# A minibinder against an IrrE N-terminal-like protein

The target was an IrrE N-terminal-like domain-containing protein from Streptomycetaceae, and the sequence used may represent just one domain of it. The site comprised an exposed β-strand edge and the helices and loops around it.

Target sequence: MHASSLRSACEDRLGRLDLRHRFTEVELIQAVSDEVGRRIVCEPQDMKGSFACGLRQQYDDCEMIFYEQSASPLLRRQIIGHELGHILWDHQGSVSRADFRSDSELAAEIDWSSCLGISARTSYATAEEQEAETLGTIILSRMYRAALTPSTRPAAATERWDAMYT

The starting binder, an 87-residue miniprotein, paired its first strand with that edge and set its helices against the neighbouring surfaces.

Starting sequence: MRPKLLEFTFPGGVTIRMNPNDPLSIADFIYQLVMMLFGDEDDEEELERRAKRGYRKLKRLFEKNPDNILLAILAFARDLFREKRRR

Co-folded model of the target and the binder:
């Protein structure tokens, strides 16, 4: 999918939400919850030492989003936006490389040679991950639009934003 | 009740997904995590050995925590990251 086509599809998906131009994080979460028909709960979680900064648990009737409890407000919003992207795209519980698995495996027994070969060569940048990353980036941009108004944005906010991405 | 999907998000926006009810999905998750932490330092045989050990360990942690797999996975990830730091 071309980058411009993906961005347009993400913007169309966000346009389906009942959101005003300026919205809070709570309003966004509720709008996504209403759209997908599942309750969404966001909670802090101590993830220090695990290398992860966010986690999503999907159940039949709810989604749990956990973010690293020490995350900055900007990182927290990036984590939440990213997971909402997966939820809005309705990314299910399959591994992105499921076709490789089903083509070569008939039993539950592990074939490490097949797994290692597939994982080593395919990388983490799947179509689903690109969808979620693009949608999460658009969500984050919209959440900070008011803070980025040219006539009122302070220099300190610019430094804080840059530090979040370095 | 076990979730049907777990997603871990790392700094930079990289996510790894796992269906905790599918052994192949668990193995794939472990290999991706091992590749993230050790992929530029270890050869393929060492990575495979780490992945096999990791799978057995995570399976035992799931057995100890059948109703809270979040704790099992976080403990597993902490142990693996601790091992990375020792090198």
């Amino acid at each position: 999918m071309h980058a411009s086509s993906l961005r347009s599809a993400c913007e169309d998906r966000l346009g389906r939400l009942d959101l005003r131009h300026r919205f809070t994080e709570v309003e966004l979460i509720q709008a996504v919850s209403d759209e997908v028909g599942r309750r969404i709960v966001c909670e802090p979680q101590d993830m220090k030492g695990s290398f992860a900064c966010g986690l999503r648990q999907q159940y039949d009737d709810c989604e749990m989003i956990f973010y690293e409890q020490s995350a900055s407000p900007l990182l927290r919003r990036q984590i939440i936006g990213h997971e909402l992207g997966h939820i809005l795209w309705d990314h299910q519980g399959s591994v992105s490389r499921a076709d490789f698995r089903s083509d070569s495996e008939l039993a539950a027994e592990i074939d490490w040679s097949s797994c290692l070969g597939i994982s080593a060569r395919t990388s983490y940048a799947t179509a689903e991950e690109q969808e979620a990353e693009t949608l999460g980036t658009i969500i984050l941009s919209r959440m900070y639009r008011a803070a980025l108004t040219p006539s009122t944005r302070p220099a300190a906010a610019t430094e804080r934003w840059d530090a979040m991405y370095t | 009740m076990r979730p049907k999907l777990l997603e871990f998000t790392f700094p930079g926006g990289v996510t790894i997904r796992m269906n905790p009810n599918d052994p192949l999905s668990i193995a794939d998750f472990i290999y991706q995590l091992v590749m993230m932490l050790f992929g530029d330092e270890d050869d393929e045989e060492e990575l495979e050995r780490r992945a096999k050990r990791g799978y057995r360990k995570l399976k035992r942690l799931f057995e100890k925590n059948p109703d809270n797999i979040l704790l099992a996975i976080l403990a597993f990830a902490r142990d693996l990251f601790r091992e990375k730091r020792r090198r």

All structures and outcomes described here were computed, and none was verified in the laboratory.

## The paired strand and its flanks

Trial 1 combined R17→Y, L70→I and L74→V, and was predicted to be harmful relative to the starting design. R17, on the binder's second strand, had formed salt bridges with target E128 and E129, which tyrosine cannot reproduce. In the third helix, both leucines had rested against target Q45, with L70 also reaching target L55 and F66. The variant could not be placed reliably, so either the lost charge or the β-branched side chains, which suit helices less well, may have been responsible.

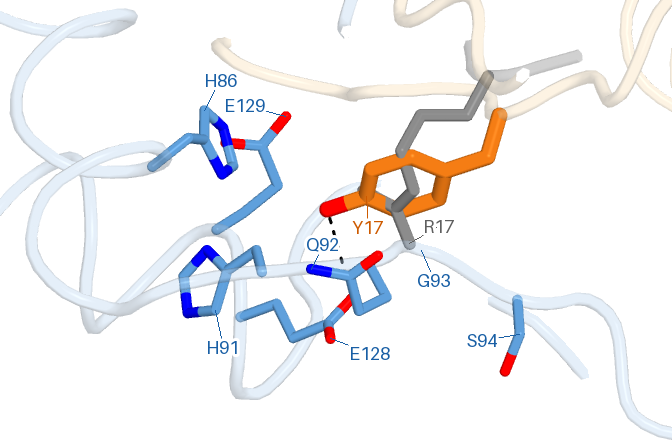
R17→Y near target H86, E128 and E129, with the old side chain in gray, the new one in orange and target residues in blue. Here and below, any dashes link polar atoms that lie close in one sampled model; the text follows the consensus of the predictions, so the two can differ.

In trial 2, E7→Y with E48→N was predicted to be harmless but brought no gain, and was not kept. Binder E7, in the paired strand, had made a salt bridge with target R56 and a hydrogen bond to H86 while lying near the like-charged target E83. E48, in the second helix, had touched target W112. Removing the charge at position 7 might have traded an attraction for relief of a repulsion, but the new pose was too uncertain to tell.

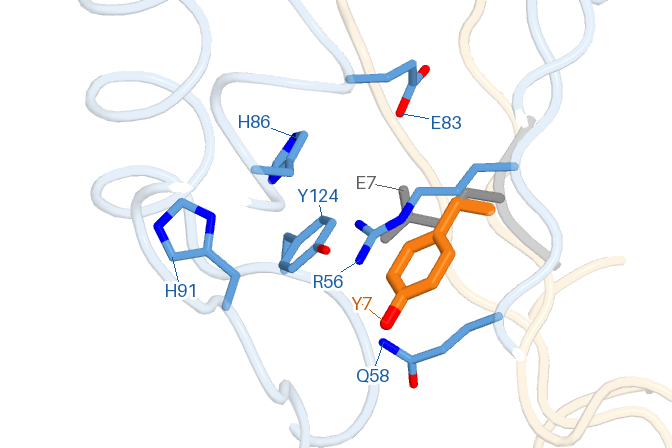
E7→Y among target R56, E83 and H86.

Trial 3 introduced F8→Y and L74→G, a pair predicted to be harmful. Binder F8 had lain against target L55, and binder L74 against target Q45. No dependable pose emerged, although a hydroxyl beside a leucine and a flexible glycine within a helix were both plausible liabilities.

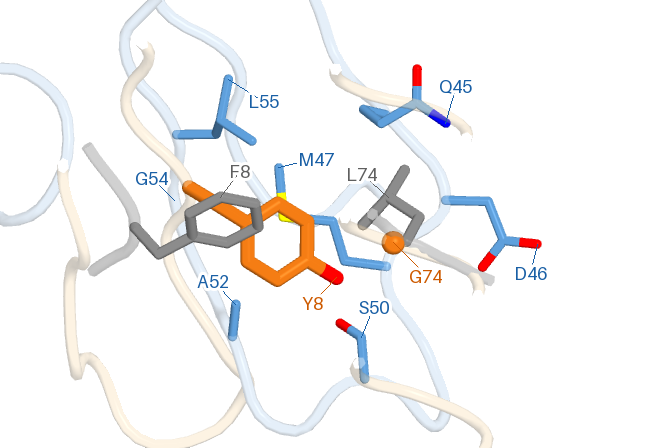
L74→G and F8→Y, laid onto the earlier design's pose, near target Q45, A52 and L55.

K4→R and E48→M, in trial 4, were predicted to be neutral. Like lysine, arginine made a backbone hydrogen bond with target Q58 and a salt bridge with D60. Methionine kept the contact with target W112 and added L116, but packing against target F51, Q58 and Y59 was lost elsewhere. Gains and losses seemed to cancel, and the starting design remained the running best.

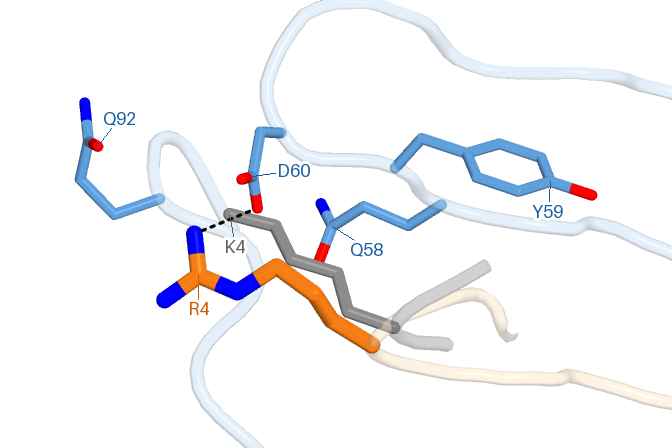
K4→R beside target Q58, Y59 and D60.

Trial 5 paired M35→R with F81→Y and was predicted to be helpful. M35, in the binder's first helix, had lacked a consistent partner, whereas arginine reached target L116. In the third helix, tyrosine lay against target G49 and F51 just as phenylalanine had. The added contact may have contributed, but the two mutations were not tested separately. Both entered the running best.

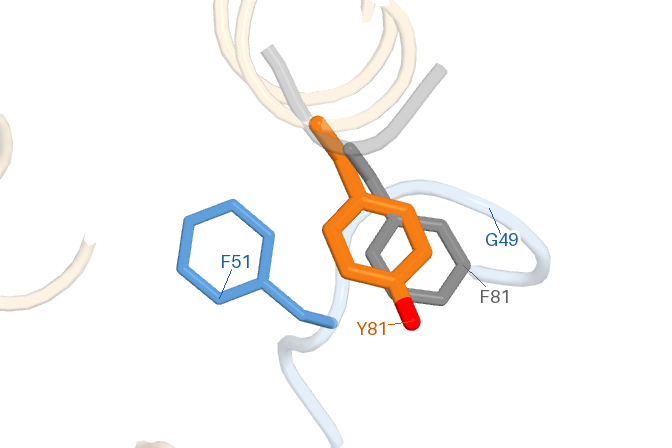
F81→Y against target G49 and F51.

## The binder's strands and their partners

For trial 6, the combination of K4→A, T15→D and L24→F was predicted to be harmful. Binder K4 had formed the salt bridge with target D60, binder T15 had hydrogen-bonded to target H82 and E129, and binder L24 had touched target R97. The new contacts were unresolved. On chemical grounds, alanine gave up a charge pair, and aspartate risked repulsion from target E129.

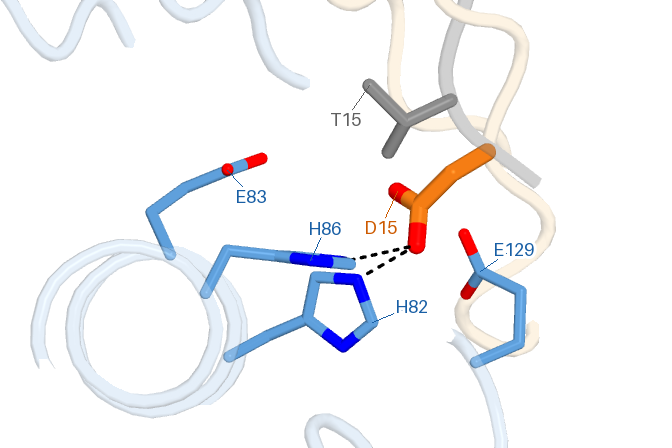
T15→D near target H82, E83, H86 and E129.

Trial 7, R2→P with F8→Y, was predicted to be very harmful. Binder R2 had only grazed target Y59, while binder F8 had leaned on target L55, and the variant found no reliable placement. This second setback involving Y8 suggested that a hydroxyl was unwelcome there, although proline could also have constrained the backbone leading into the strand.

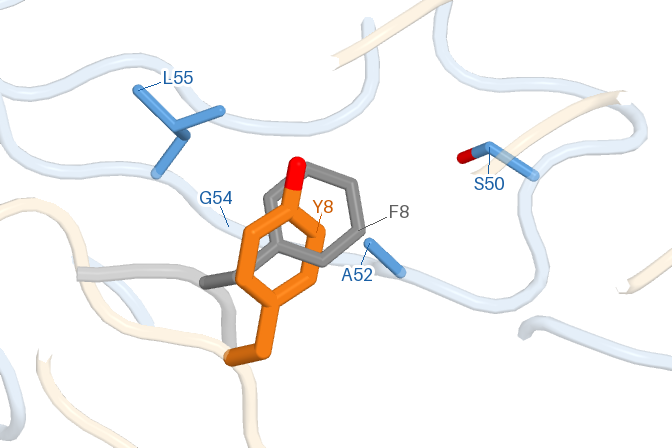
F8→Y, laid onto the earlier design's pose, beside target A52, G54 and L55.

Trial 8 changed consecutive strand residues through L5→M, L6→F and E7→R, with a strongly harmful predicted effect. The leucines had contacted target Q58 and Q57, respectively, and E7 had engaged target R56 and H86. Arginine would bring a positive charge to target R56, but without a trustworthy pose that effect could not be distinguished from altered packing.

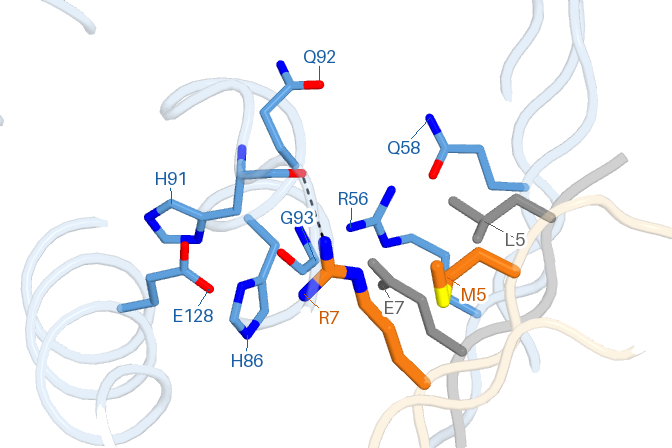
E7→R and L5→M near target R56, Q58 and H86.

## The helical face and the strand edge

In trial 9, L24→R and E48→D were predicted to be harmless, leaving the running best unchanged. Leucine had rested on target R97, whereas arginine merely brushed target F100 and L106. Aspartate preserved the contact with target W112. Binder E7 lost its hydrogen bond to target H86 without evident net cost.

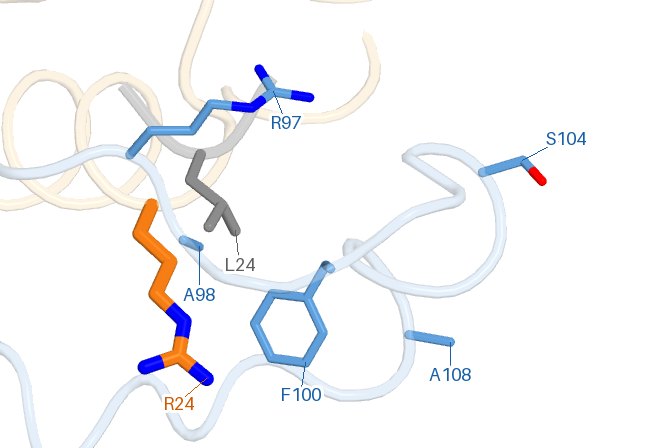
L24→R near target R97, F100 and S104.

Y31→F and R35→H, both in the first helix, made up trial 10 and were predicted to be neutral. Phenylalanine retained tyrosine's contacts with target W112 and L116 and added C115 and S119, while histidine scarcely reached target L116, the arginine's partner. The hydroxyl at position 31 appeared dispensable in this pose, and neither mutation was kept.

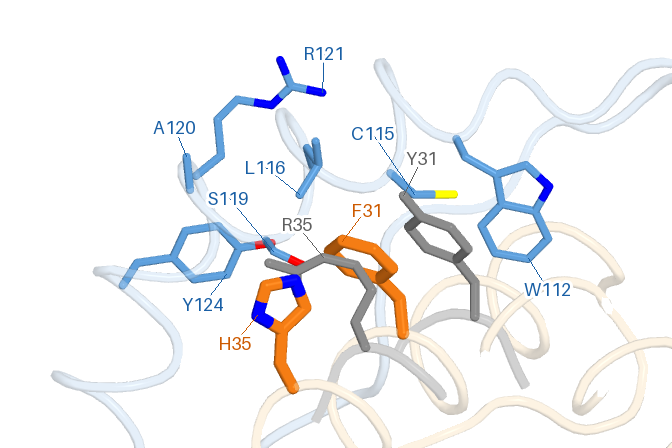
Y31→F and R35→H beside target W112, C115, L116 and S119.

Trial 11 tested E7→D with R35→Y, and the pair was predicted to be harmful. Aspartate kept the charge but, being shorter, may have struggled to reach target R56 and H86 as glutamate had. Tyrosine replaced the flexible side chain that had met target L116. The modelled placement was too doubtful to show which change mattered.

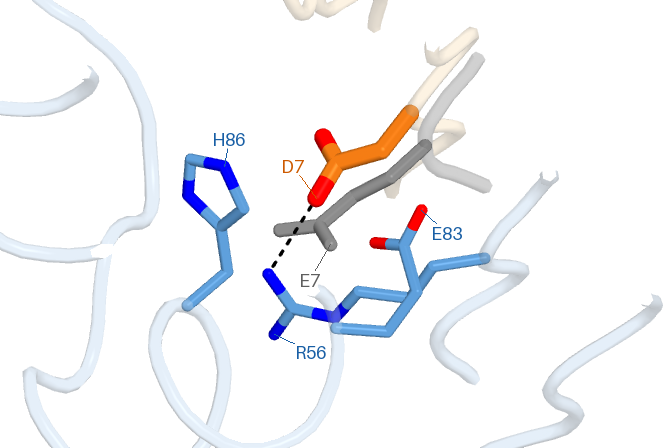
E7→D among target R56, E83 and H86.

P11→K and T15→L followed in trial 12 and were predicted to be harmful. The proline, in a binder loop, had touched target Y165, and the threonine had hydrogen-bonded to target H82 and E129. Lysine may have loosened the loop, and a leucine side chain cannot make those bonds, though no clear pose was available to support either explanation.

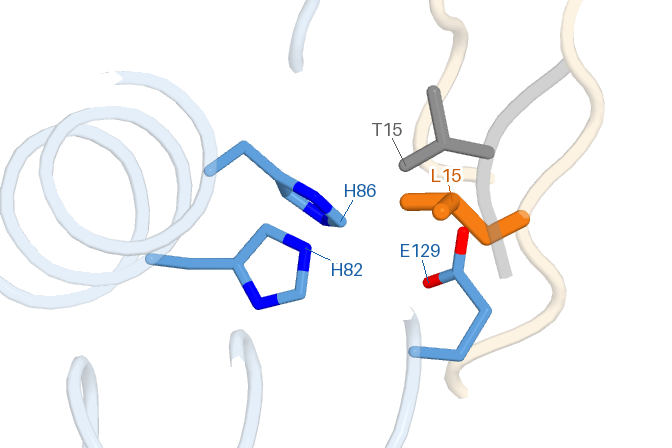
T15→L beside target H82, H86 and E129.

Trial 13 brought together L24→R, D28→L and K52→T, and was predicted to be very helpful. The binder shifted on the target. Position 28, which had no steady partner in the running best, now packed leucine against target V95, D99 and F100. Position 24 left target R97, its arginine lying along target I110, W112 and C115 and hydrogen-bonding to S114. T52 lightly touched target E105, L106 and E109, where lysine had made no lasting contact. Elsewhere, binder F8 gained target F51, while binder T9 lost its hydrogen bond to target E83.

Presenting leucine to a largely hydrophobic patch plausibly favoured the new arrangement. L24→R had brought no gain alongside E48→D, so any benefit from it probably depended on context. No mutation was isolated, and all three were carried forward.

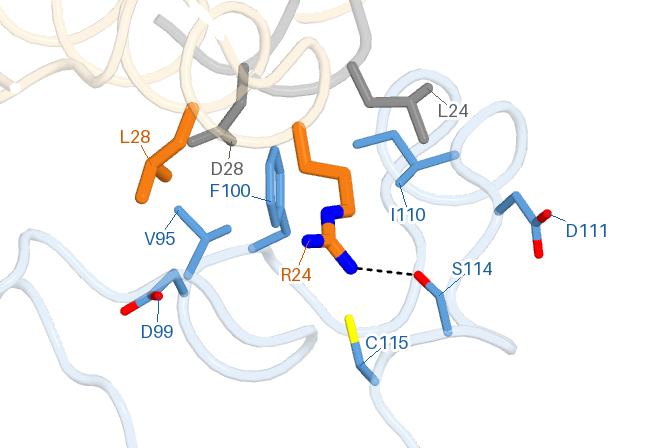
L24→R and D28→L with target V95, D99, F100, I110, S114 and C115.

## The helices and the target's loops

In trial 14, F10→Y with Y31→N was predicted to be severely harmful. Position 10 still contacted target F51 and A52. Binder Y31, however, had by now been packing against target F100 and L106 and hydrogen-bonding to the backbone of R101. Asparagine instead met target L116 and bonded to S119, as the pose shifted and several earlier contacts returned. The ring at position 31 may therefore have helped hold the newer arrangement, although an effect of Y10 could not be excluded.

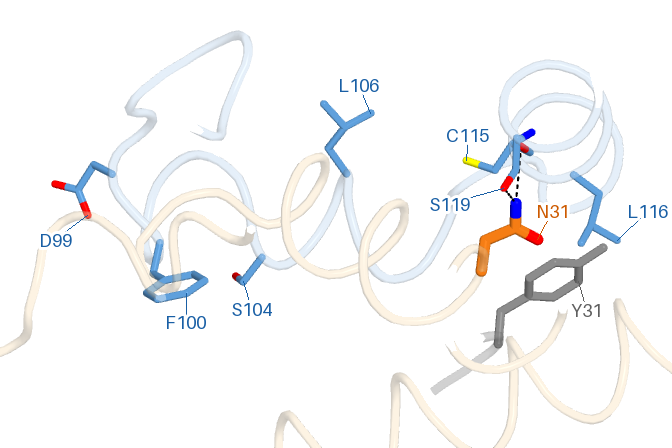
Y31→N with target F100, L106, L116 and S119.

Trial 15 combined M18→V and L74→Y, which were predicted to be helpful. Neither residue at position 18 made steady contact with the target. L74 had only skimmed target F51, whereas the longer, polar tyrosine hydrogen-bonded to target Q57. Binder R78 gained contact with target F51, and binder E7 gained a hydrogen bond to target H82 while losing packing against R56 and H86. The tyrosine offered the more visible explanation, but valine could have acted through the binder's fold. Both joined the running best.

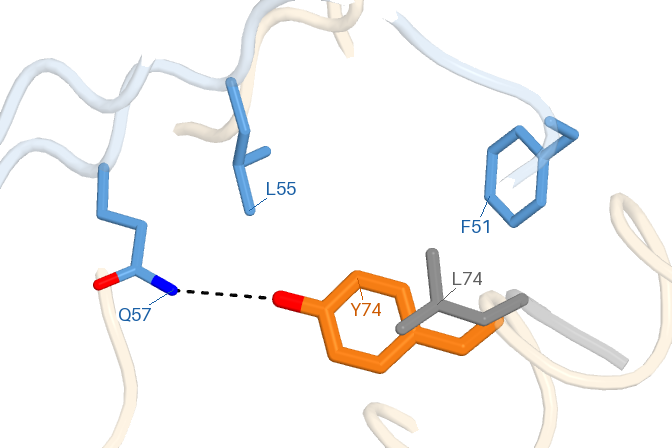
L74→Y near target F51, L55 and Q57.

E48→Y, R78→S and Y81→Q, in trial 16, were predicted to be highly harmful. Binder E48 had hydrogen-bonded to target S104 and the backbone of E105 and L106, much as a carboxylate caps the start of a helix. Tyrosine lost these bonds and lay against target W112 in a shifted pose. Serine hardly reached target F51, on which arginine had rested, and glutamine kept that contact without an aromatic ring. Losses on either flank could have accounted for the result.

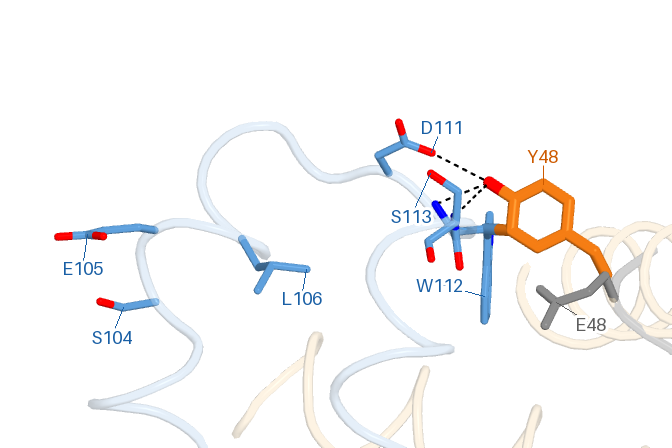
E48→Y with target S104, E105, L106 and W112.

## The interface as a whole

The best design was that of trial 15, carrying M18→V, L24→R, D28→L, M35→R, K52→T, L74→Y and F81→Y. It was predicted to be far better than the start, and its interface was modelled with confidence.

Final sequence: MRPKLLEFTFPGGVTIRVNPNDPRSIALFIYQLVRMLFGDEDDEEELERRATRGYRKLKRLFEKNPDNILLAIYAFARDLYREKRRR

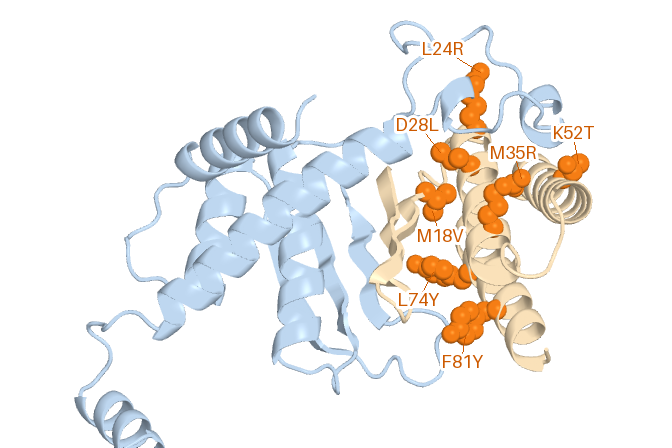
The final complex, with the target in pale blue, the binder in pale orange and side chains that differ from the start as orange spheres.

The predictions favoured a binder whose residues 4 to 9 paired with the target strand from C53 to Q58, with phenylalanines at 8 and 10 against the hydrophobic surface around target F51. Beside this strand they favoured polar side chains: glutamate at 7 for target H82 and H86, threonine at 15 for target H82 and E129, and arginine at 17 for target E128 and E129.

On one helical flank, the preferred combination was arginine at 24 along target I110 and W112, leucine at 28 and tyrosine at 31 around target F100, and glutamate at 48 for target S104 and the adjoining backbone. On the other, it was tyrosine at 74 reaching target Q57, with long or aromatic side chains at 78 and 81 covering target F51.

Because mutations always came in groups, the changes to avoid remained inferences. The predictions disfavoured variants with aspartate or arginine at 7, tyrosine at 8, aspartate or leucine at 15, no positive charge at 17, or a small residue at 74. Once the helices had settled against target F100 and L106, they also disfavoured variants that gave up the ring at 31 or the carboxylate at 48.